Mutations in a minibinder designed against PhnB

The surface covered by the binder on PhnB, a protein from Alphaproteobacteria, consisted of several strands and the loops and short helices beside them, and mixed aromatic and aliphatic side chains with polar and charged ones. The 67-residue binder laid two helices across it. All structures and outcomes were computed by structure prediction, and none was measured experimentally.

Target sequence: MKANTYIFFDSNCREAFAFYEKLGIGTVQDIITNKDAPPGQQYDPARADNVMHASLKIGDVLVMASDMPKDWYKKPEGYNIHLTAPNVTEAERLFAALSEGGEVQMPLEKTFWAERFGACVDRFNIPWMVSVDPAPAE

Starting binder sequence: GDDDDADDDDEIDERLKKMWMQLMFGLHFLADLLRQSDDDDERRELRRLIREIISLMNAVEDAYDNR

This is the structural model for those sequences.
Amino acid sequence: MKANTYIFFDSNCREAFAFYEKLGIGTVQDIITNKDAPPGQQYDPARADNVMHASLKIGDVLVMASDMPKDWYKKPEGYNIHLTAPNVTEAERLFAALSEGGEVQMPLEKTFWAERFGACVDRFNIPWMVSVDPAPAE
Amino acid sequence: GDDDDADDDDEIDERLKKMWMQLMFGLHFLADLLRQSDDDDERRELRRLIREIISLMNAVEDAYDNR
Repeated sequence: MKANTYIFFDSNCREAFAFYEKLGIGTVQDIITNKDAPPGQQYDPARADNVMHASLKIGDVLVMASDMPKDWYKKPEGYNIHLTAPNVTEAERLFAALSEGGEVQMPLEKTFWAERFGACVDRFNIPWMVSVDPAPAE
Repeated sequence: GDDDDADDDDEIDERLKKMWMQLMFGLHFLADLLRQSDDDDERRELRRLIREIISLMNAVEDAYDNR
């Protein structure tokens, strides 16, 4: 049995996935858009770059996505994508980048159970948690 | 059976959305197969099928605009 996430964007999936890849969160595997139809096929030029299907590999996990067209898009709520960063420097870099233009829900700070933990919603309406595990005991 | 105009519009919109989503999952399936394939003939056929699904998804979007 396998489980993967499928998330939806409001016409900005390509930009979001490129941003996540540039940050080093994951590697874009596929992007299929409205304009990838057979040559000579008609499509609405305003939707040419809208993503019909895309996938981003984060470690061993595949995150799938589409731009949900029409009035079918709804702002996602009630979940988060959780990133365990390898160290504090990377967590601070990732959290600052993800929260820019979005909303900080919990500042990235040390807790009694994690070296860092924070939560934000990015400018693409994707909610993230970023953490750093405690240092191993000697 | 009996149709209500408001119920008919909502039903058509939901059917179009479901068709679009089913085709979208078809793209995922075919893209995954293409990524794993090293046979030139199979890859050519998978690309052809992917393009056909994209064309159908564009047609569903157009049908929604013209309803």

Each mutant was made from, and compared with, the best design so far. Mutated positions always belong to the binder, and the residues they contact belong to the target.

Ile54Val/Asp62Gln, in helix 2, had higher predicted affinity than the starting design. The smaller Val54 retained target Asp36, Ala37 and Met52 and exchanged Ile32 for Asn34, while binder Ile50 picked up Ile32. Gln62 gave up a salt bridge to target Arg47 and found no steady partner. A closer fit at position 54 may have outweighed that loss, although the mutations were not separated. Both were carried forward.

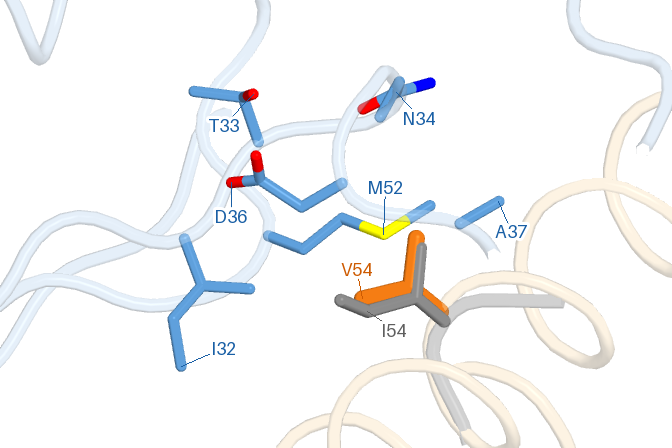
Ile54Val near target Ile32, Asn34, Asp36, Ala37 and Met52, with the old side chain gray, the new one orange and target residues blue. In every panel, a dashed line is a polar contact in that particular model; some don't hold up in repeat predictions, and the text doesn't count them.

Trp20Phe/Met24Glu/Asp65Met was computed to be strongly unfavorable. In helix 1, Phe20 kept target Pro69 and Trp72 but lost Met68. Glu24 hydrogen-bonded to Tyr6 and Ser66 but left Phe8, and Met65 in helix 2 could not maintain the salt bridge to Arg47. Placing a carboxylate against an aromatic patch probably cost more than its hydrogen bonds returned.

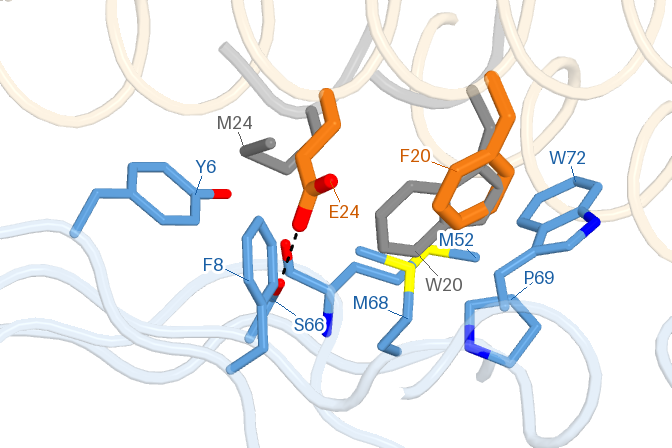
Met24Glu and Trp20Phe near target Tyr6, Phe8, Ser66, Met68, Pro69 and Trp72.

For Val54Arg/Tyr64Ile, predicted affinity was much lower, and the binder could not be placed with confidence. Val54 had nestled among target Asn34, Asp36, Ala37 and Met52, and Tyr64 had lain against Asp71 and Trp72, hydrogen-bonding to the former. A long, charged arginine may not have fitted the valine's space, though no new contacts could be read.

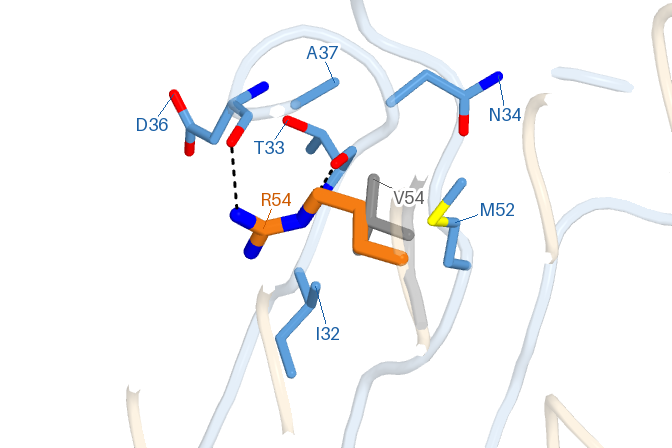
Val54Arg near target Ile32, Asn34, Asp36, Ala37 and Met52.

Leu16Ile/Arg35Leu, in helix 1, lowered predicted affinity. Ile16 still rested on target Trp72, whereas Leu35 traded the salt bridge with Asp30 for contact with Gln29. The lost charge pair was the likelier cause, since leucine offers little to an acidic side chain.

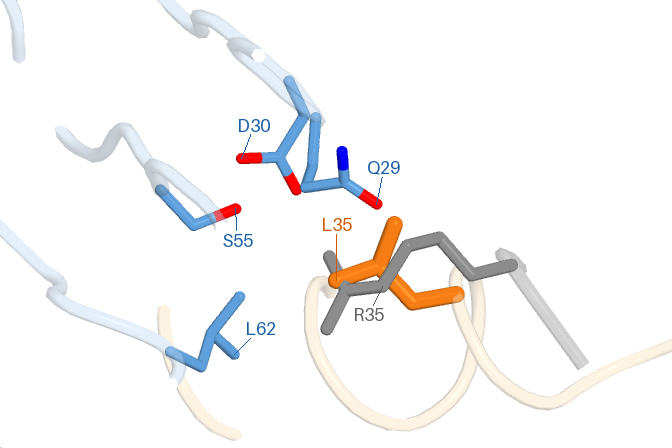
Arg35Leu near target Gln29, Asp30, Ser55 and Leu62.

Leu16Glu/Ser55Ala left predicted affinity essentially unchanged and was not kept. Glu16 stayed against target Trp72, as leucine had. Ala55, in helix 2, lost the serine's contact with Pro38 and its hydrogen bond to Gln41, but still touched Gln41. Neither a hydrophobic residue at 16 nor a hydroxyl at 55 appeared necessary.

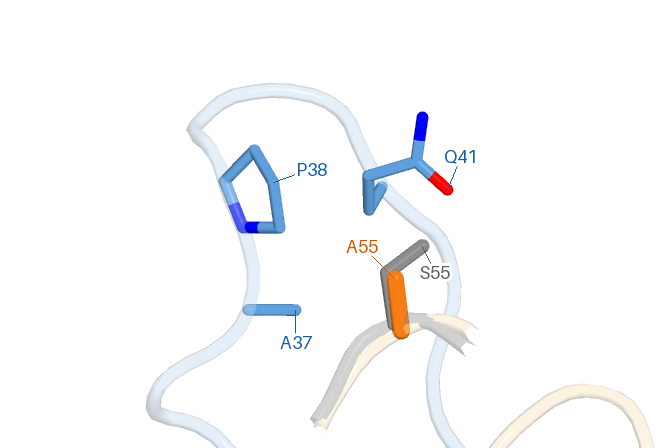
Ser55Ala near target Ala37, Pro38 and Gln41.

Leu16Phe/Met57Glu/Asn58Gln was computed to be unfavorable. Phe16 and Glu57 retained their target partners, Trp72 and Met52 respectively, although the latter now faced a charge. Gln58 kept a hydrogen bond to the backbone of target Asn34 but lost the side-chain bond and the packing against Asn34 and Tyr43. Binder Met24 also moved off Tyr6 and Phe8. The longer amide may have fitted less well in this part of helix 2.

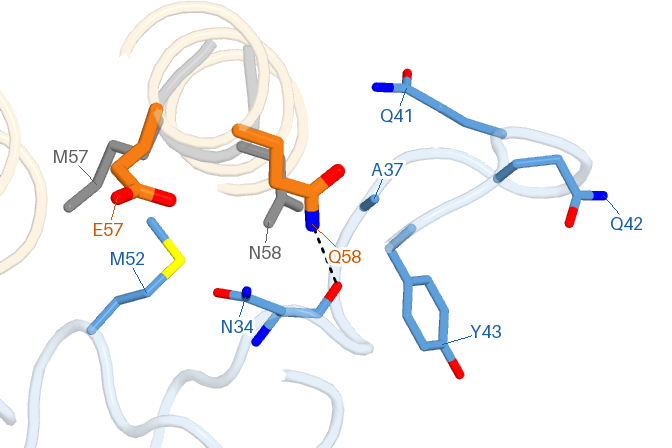
Asn58Gln and Met57Glu near target Asn34, Tyr43 and Met52.

Trp20Tyr/His28Ala/Glu61Ser was computed to be about neutral and was set aside. Tyr20 held target Pro69 and Trp72 without Met68, and Ala28 held His53 without Met64. Ser61 lost contact with Asn34 and Pro69 but replaced the salt bridge to Arg47 with a hydrogen bond. The two methionine contacts thus seemed dispensable, and a neutral polar link to Arg47 seemed sufficient.

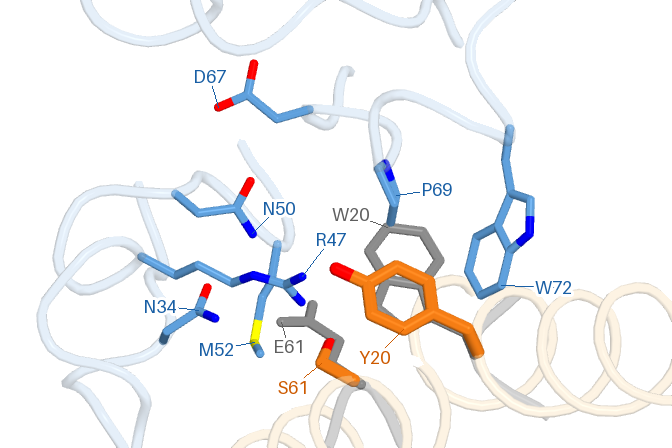
Trp20Tyr and Glu61Ser near target Asn34, Arg47, Pro69 and Trp72.

With Leu16His/Arg35Trp/Glu61Arg, predicted affinity was far lower and no reliable arrangement of the complex emerged. The mutations removed the side chains that had paired with target Asp30 and Arg47, as well as the leucine on Trp72. Arg61 would also have brought a positive charge toward Arg47, so repulsion plausibly contributed.

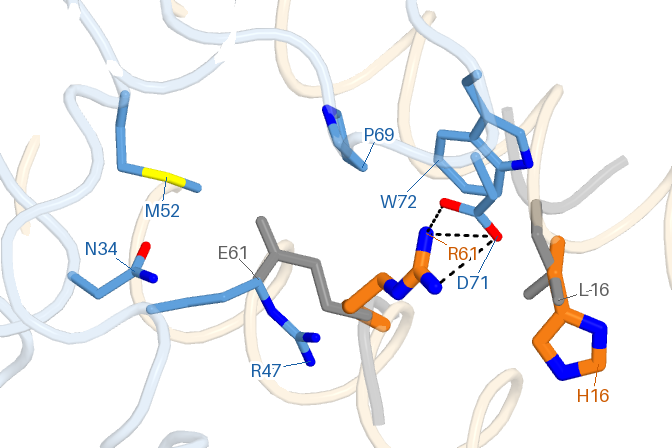
Glu61Arg and Leu16His near target Asn34, Arg47, Pro69 and Trp72.

Leu16Arg/Arg51Glu/Glu61Asp was computed to be highly unfavorable. Arg16 remained on target Trp72, and Glu51 in helix 2 kept Pro38 but lost Ala37. Asp61 preserved the glutamate's charge yet lost both Arg47 and Asn34, only grazing Pro69. Charge alone therefore seemed insufficient at 61 without contact with Arg47, and reversing the charge at 51 may have added to the penalty.

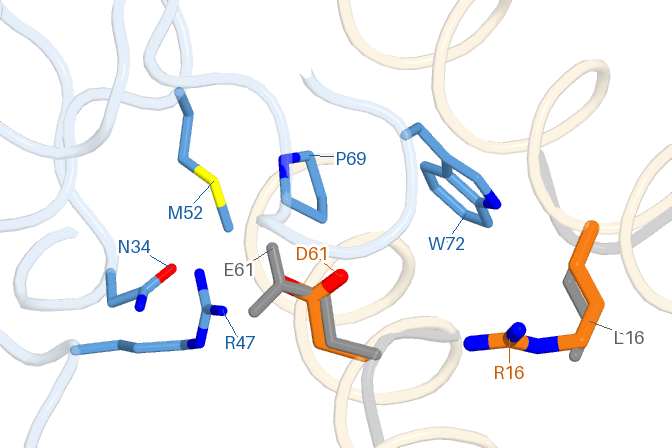
Glu61Asp and Leu16Arg near target Asn34, Arg47, Pro69 and Trp72.

Ala31Val/Met57Ser made little difference to predicted affinity and was not retained. Val31, in helix 1, firmed up the alanine's marginal contacts with target Asp30, Ile32 and His53, and Ser57 still touched Met52. Binder Met24 shifted from Tyr6 and Phe8 to Met52, while binder Phe25 and Trp20 covered those two rings. Gains and losses may have balanced.

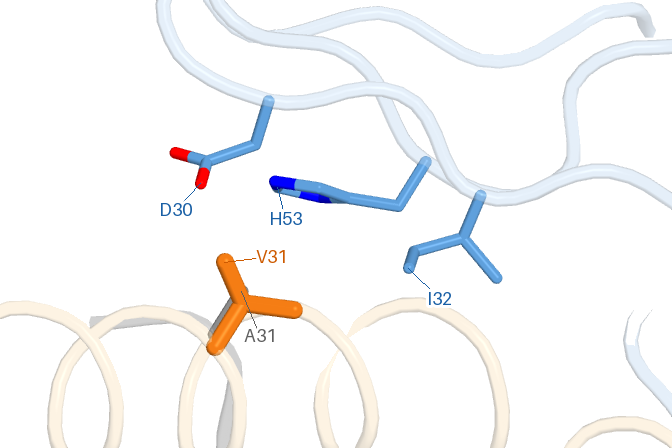
Ala31Val near target Asp30, Ile32 and His53.

Ala31Ser/Glu52Tyr/Glu61Ala gave much lower predicted affinity. Positions 31 and 52 made at most glancing contacts before and after. Ala61, however, lost the salt bridge to target Arg47 and the contacts with Asn34 and Pro69, and hydrogen bonds from binder Ser55 and Asn58 also disappeared. Unlike serine, alanine cannot hydrogen-bond through its side chain, which may explain the different result.

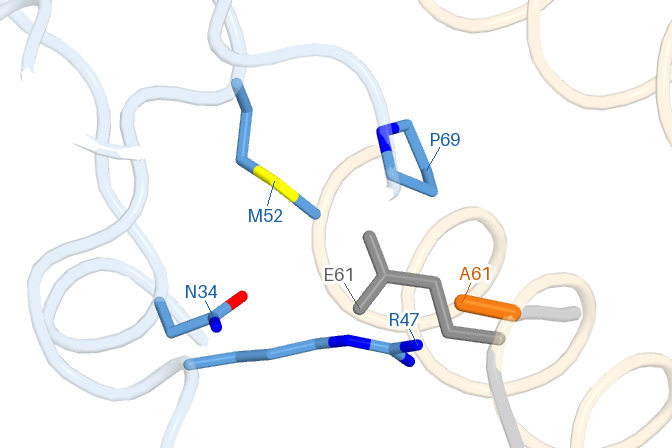
Glu61Ala near target Asn34, Arg47, Met52 and Pro69.

Leu27Thr/Arg51Tyr/Asn58Gln was also computed to be strongly unfavorable. Leu27 in helix 1 had covered target Ile32, Met52 and His53, whereas the shorter, polar threonine only brushed the last two. Tyr51 added contacts with Ile32 and Asp36, but binder Val54 lost Asn34 and Asp36, and Gln58 lost the bond to the Asn34 backbone. Poorer hydrophobic packing at 27 and 54 was a plausible cause.

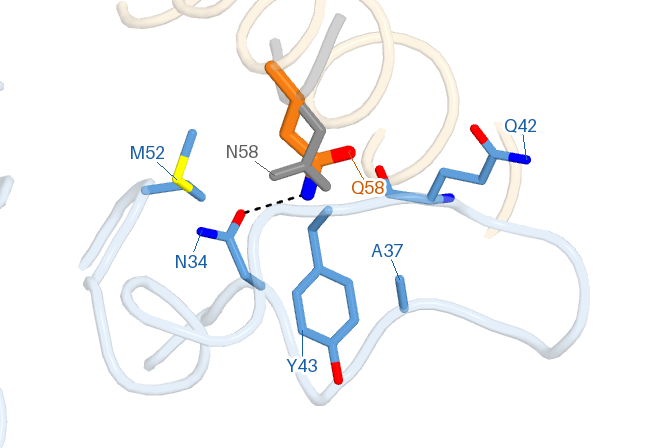
Asn58Gln near target Asn34, Ala37, Gln42, Tyr43 and Met52.

Predicted affinity was far lower for Met24Phe/Arg51Tyr. Phe24 lay on target Tyr6 and Phe8 just as methionine had, and Tyr51 added Asp36 to the arginine's contacts with Ala37 and Pro38. Binder Leu16 left Trp72, but the contacts did not account for so large a drop.

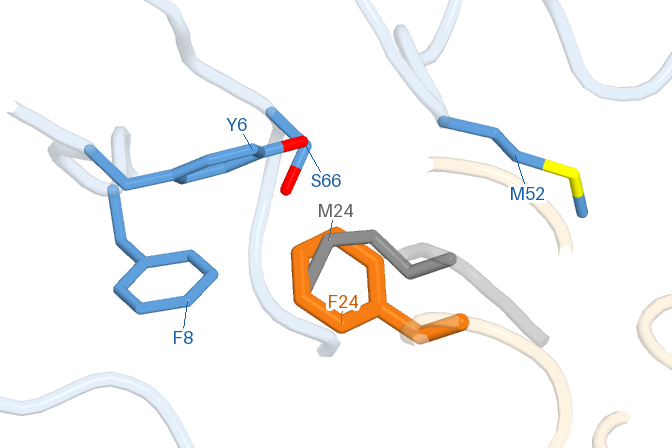
Met24Phe near target Tyr6, Phe8, Met52 and Ser66.

Met57Phe/Arg67Lys was computed to be unfavorable. Phe57 stayed on target Met52, and Lys67, at the binder's C-terminus, turned a marginal contact with Asp71 into a salt bridge. Binder Asn58 lost its hydrogen bond to the Asn34 backbone, suggesting that the rigid ring at 57 disturbed its neighbor.

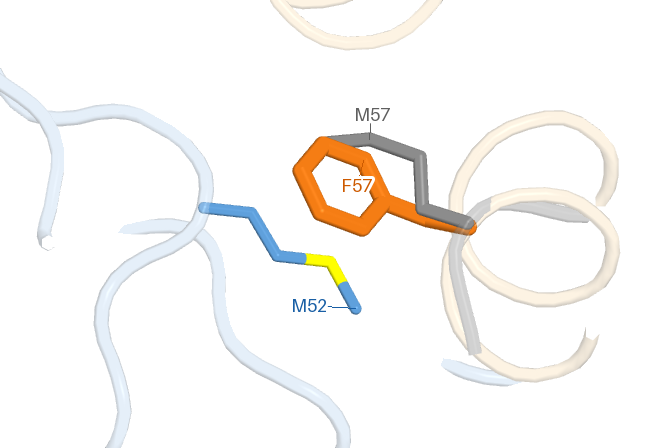
Met57Phe beside target Met52.

Leu27Ala/Val54Leu/Asp65Asn had much lower predicted affinity and yielded no dependable binding geometry. It shortened the side chain covering target Ile32, Met52 and His53, enlarged the one beside Asp36 and Ala37, and neutralized a partner of Arg47. Since isoleucine had been accommodated at 54, any difficulty with leucine there probably lay in its shape.

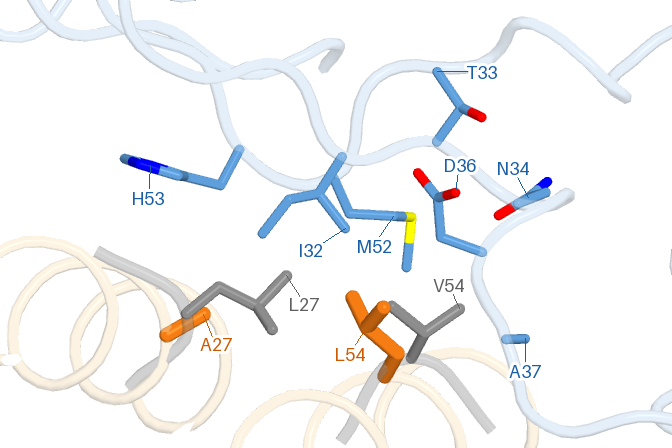
Val54Leu and Leu27Ala near target Ile32, Asn34, Asp36, Ala37, Met52 and His53.

His28Ala/Ser55Gly/Asn58Ile raised predicted affinity. Ala28 again kept target His53 and lost Met64, and Gly55 left Pro38 but hydrogen-bonded to Gln41 through its backbone. Ile58 gave up the hydrogen bonds to Asn34 while still packing against Asn34 and Tyr43, and binder Gln62 gained a hydrogen bond to the Gln42 backbone. Hydrophobic packing at 58 and less bulk at 55 may together have seated helix 2 better. This mutant became the best design so far.

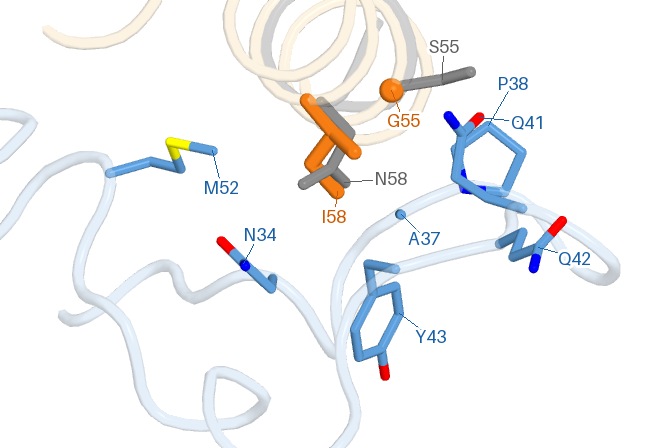
Asn58Ile and Ser55Gly near target Asn34, Pro38, Gln41, Gln42 and Tyr43.

Asp7Ala/Asp38Ser had no appreciable effect on predicted affinity and was not kept. Neither position, the first in helix 1 and the second in a loop, made a lasting contact with the target before or after mutation.

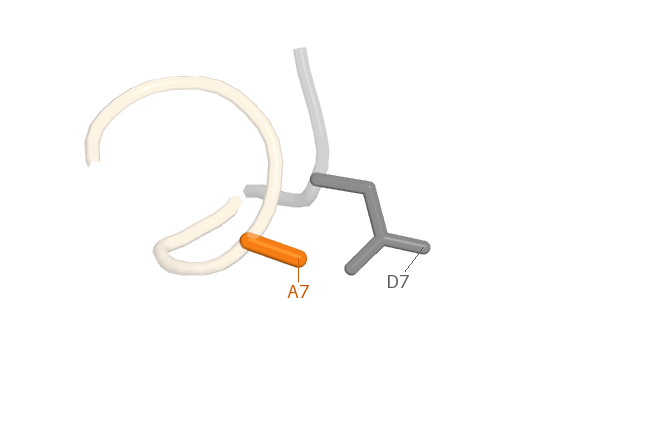
Asp7Ala, with no target residue close enough to be drawn.

Glu52Tyr/Tyr64Lys was computed to be roughly neutral and was likewise not kept. Position 52 remained at the fringe of target Pro38. Lys64 replaced the tyrosine's packing on Asp71 with a salt bridge and stayed against Trp72, so a long cationic side chain apparently could stand in for the ring.

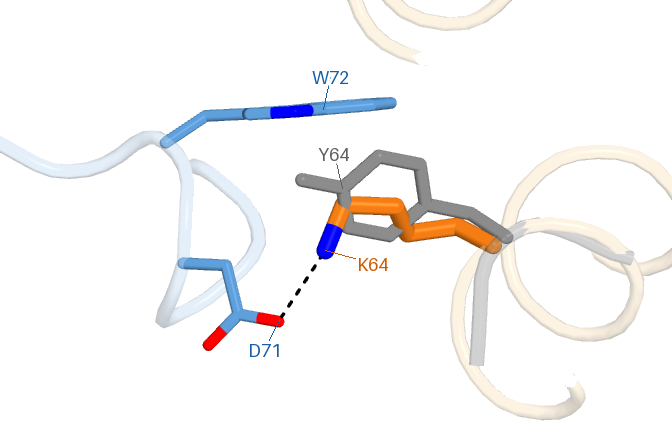
Tyr64Lys near target Asp71 and Trp72.

The best design overall carried His28Ala/Ile54Val/Ser55Gly/Asn58Ile/Asp62Gln. Its interface was modelled with confidence, and its predicted affinity was much higher than that of the starting design.

Final binder sequence: GDDDDADDDDEIDERLKKMWMQLMFGLAFLADLLRQSDDDDERRELRRLIREIVGLMIAVEQAYDNR

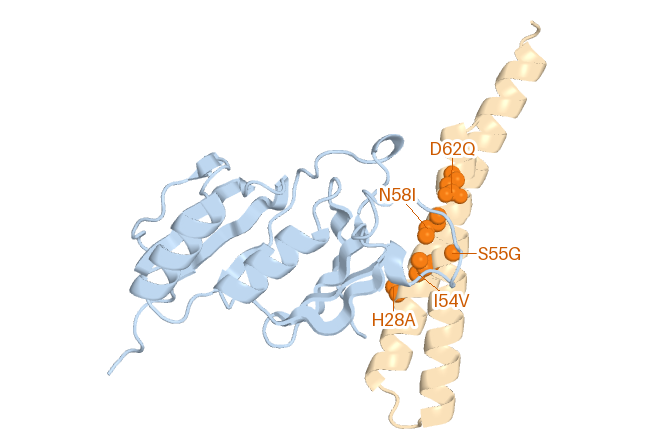
The final complex, with the target pale blue, the binder pale orange and side chains that differ from the start shown as orange spheres.

Because mutations were always combined, the preferences of single positions remain inferences. On binder helix 1, the predictions favored an aromatic residue at 20 against target Pro69 and Trp72, methionine at 24 over Tyr6 and Phe8, leucine at 27 over Ile32, Met52 and His53, and arginine at 35 opposite Asp30. Alanine sufficed at 28. On helix 2, they favored arginine at 51 beside target Pro38, valine at 54, a very small residue at 55 beside Gln41, and isoleucine at 58 against Asn34 and Tyr43. They also favored a residue at 61 able to bond with Arg47, glutamine at 62 near Gln42, and tyrosine or lysine at 64 against Asp71 and Trp72.

Binder positions 7, 38 and 52 appeared permissive. The predictions argued against combinations that shortened Leu27, replaced Met24, Arg35, Arg51 or Asp65, put arginine or leucine at 54, glutamate or phenylalanine at 57 or glutamine at 58, or left position 61 without a polar link to target Arg47.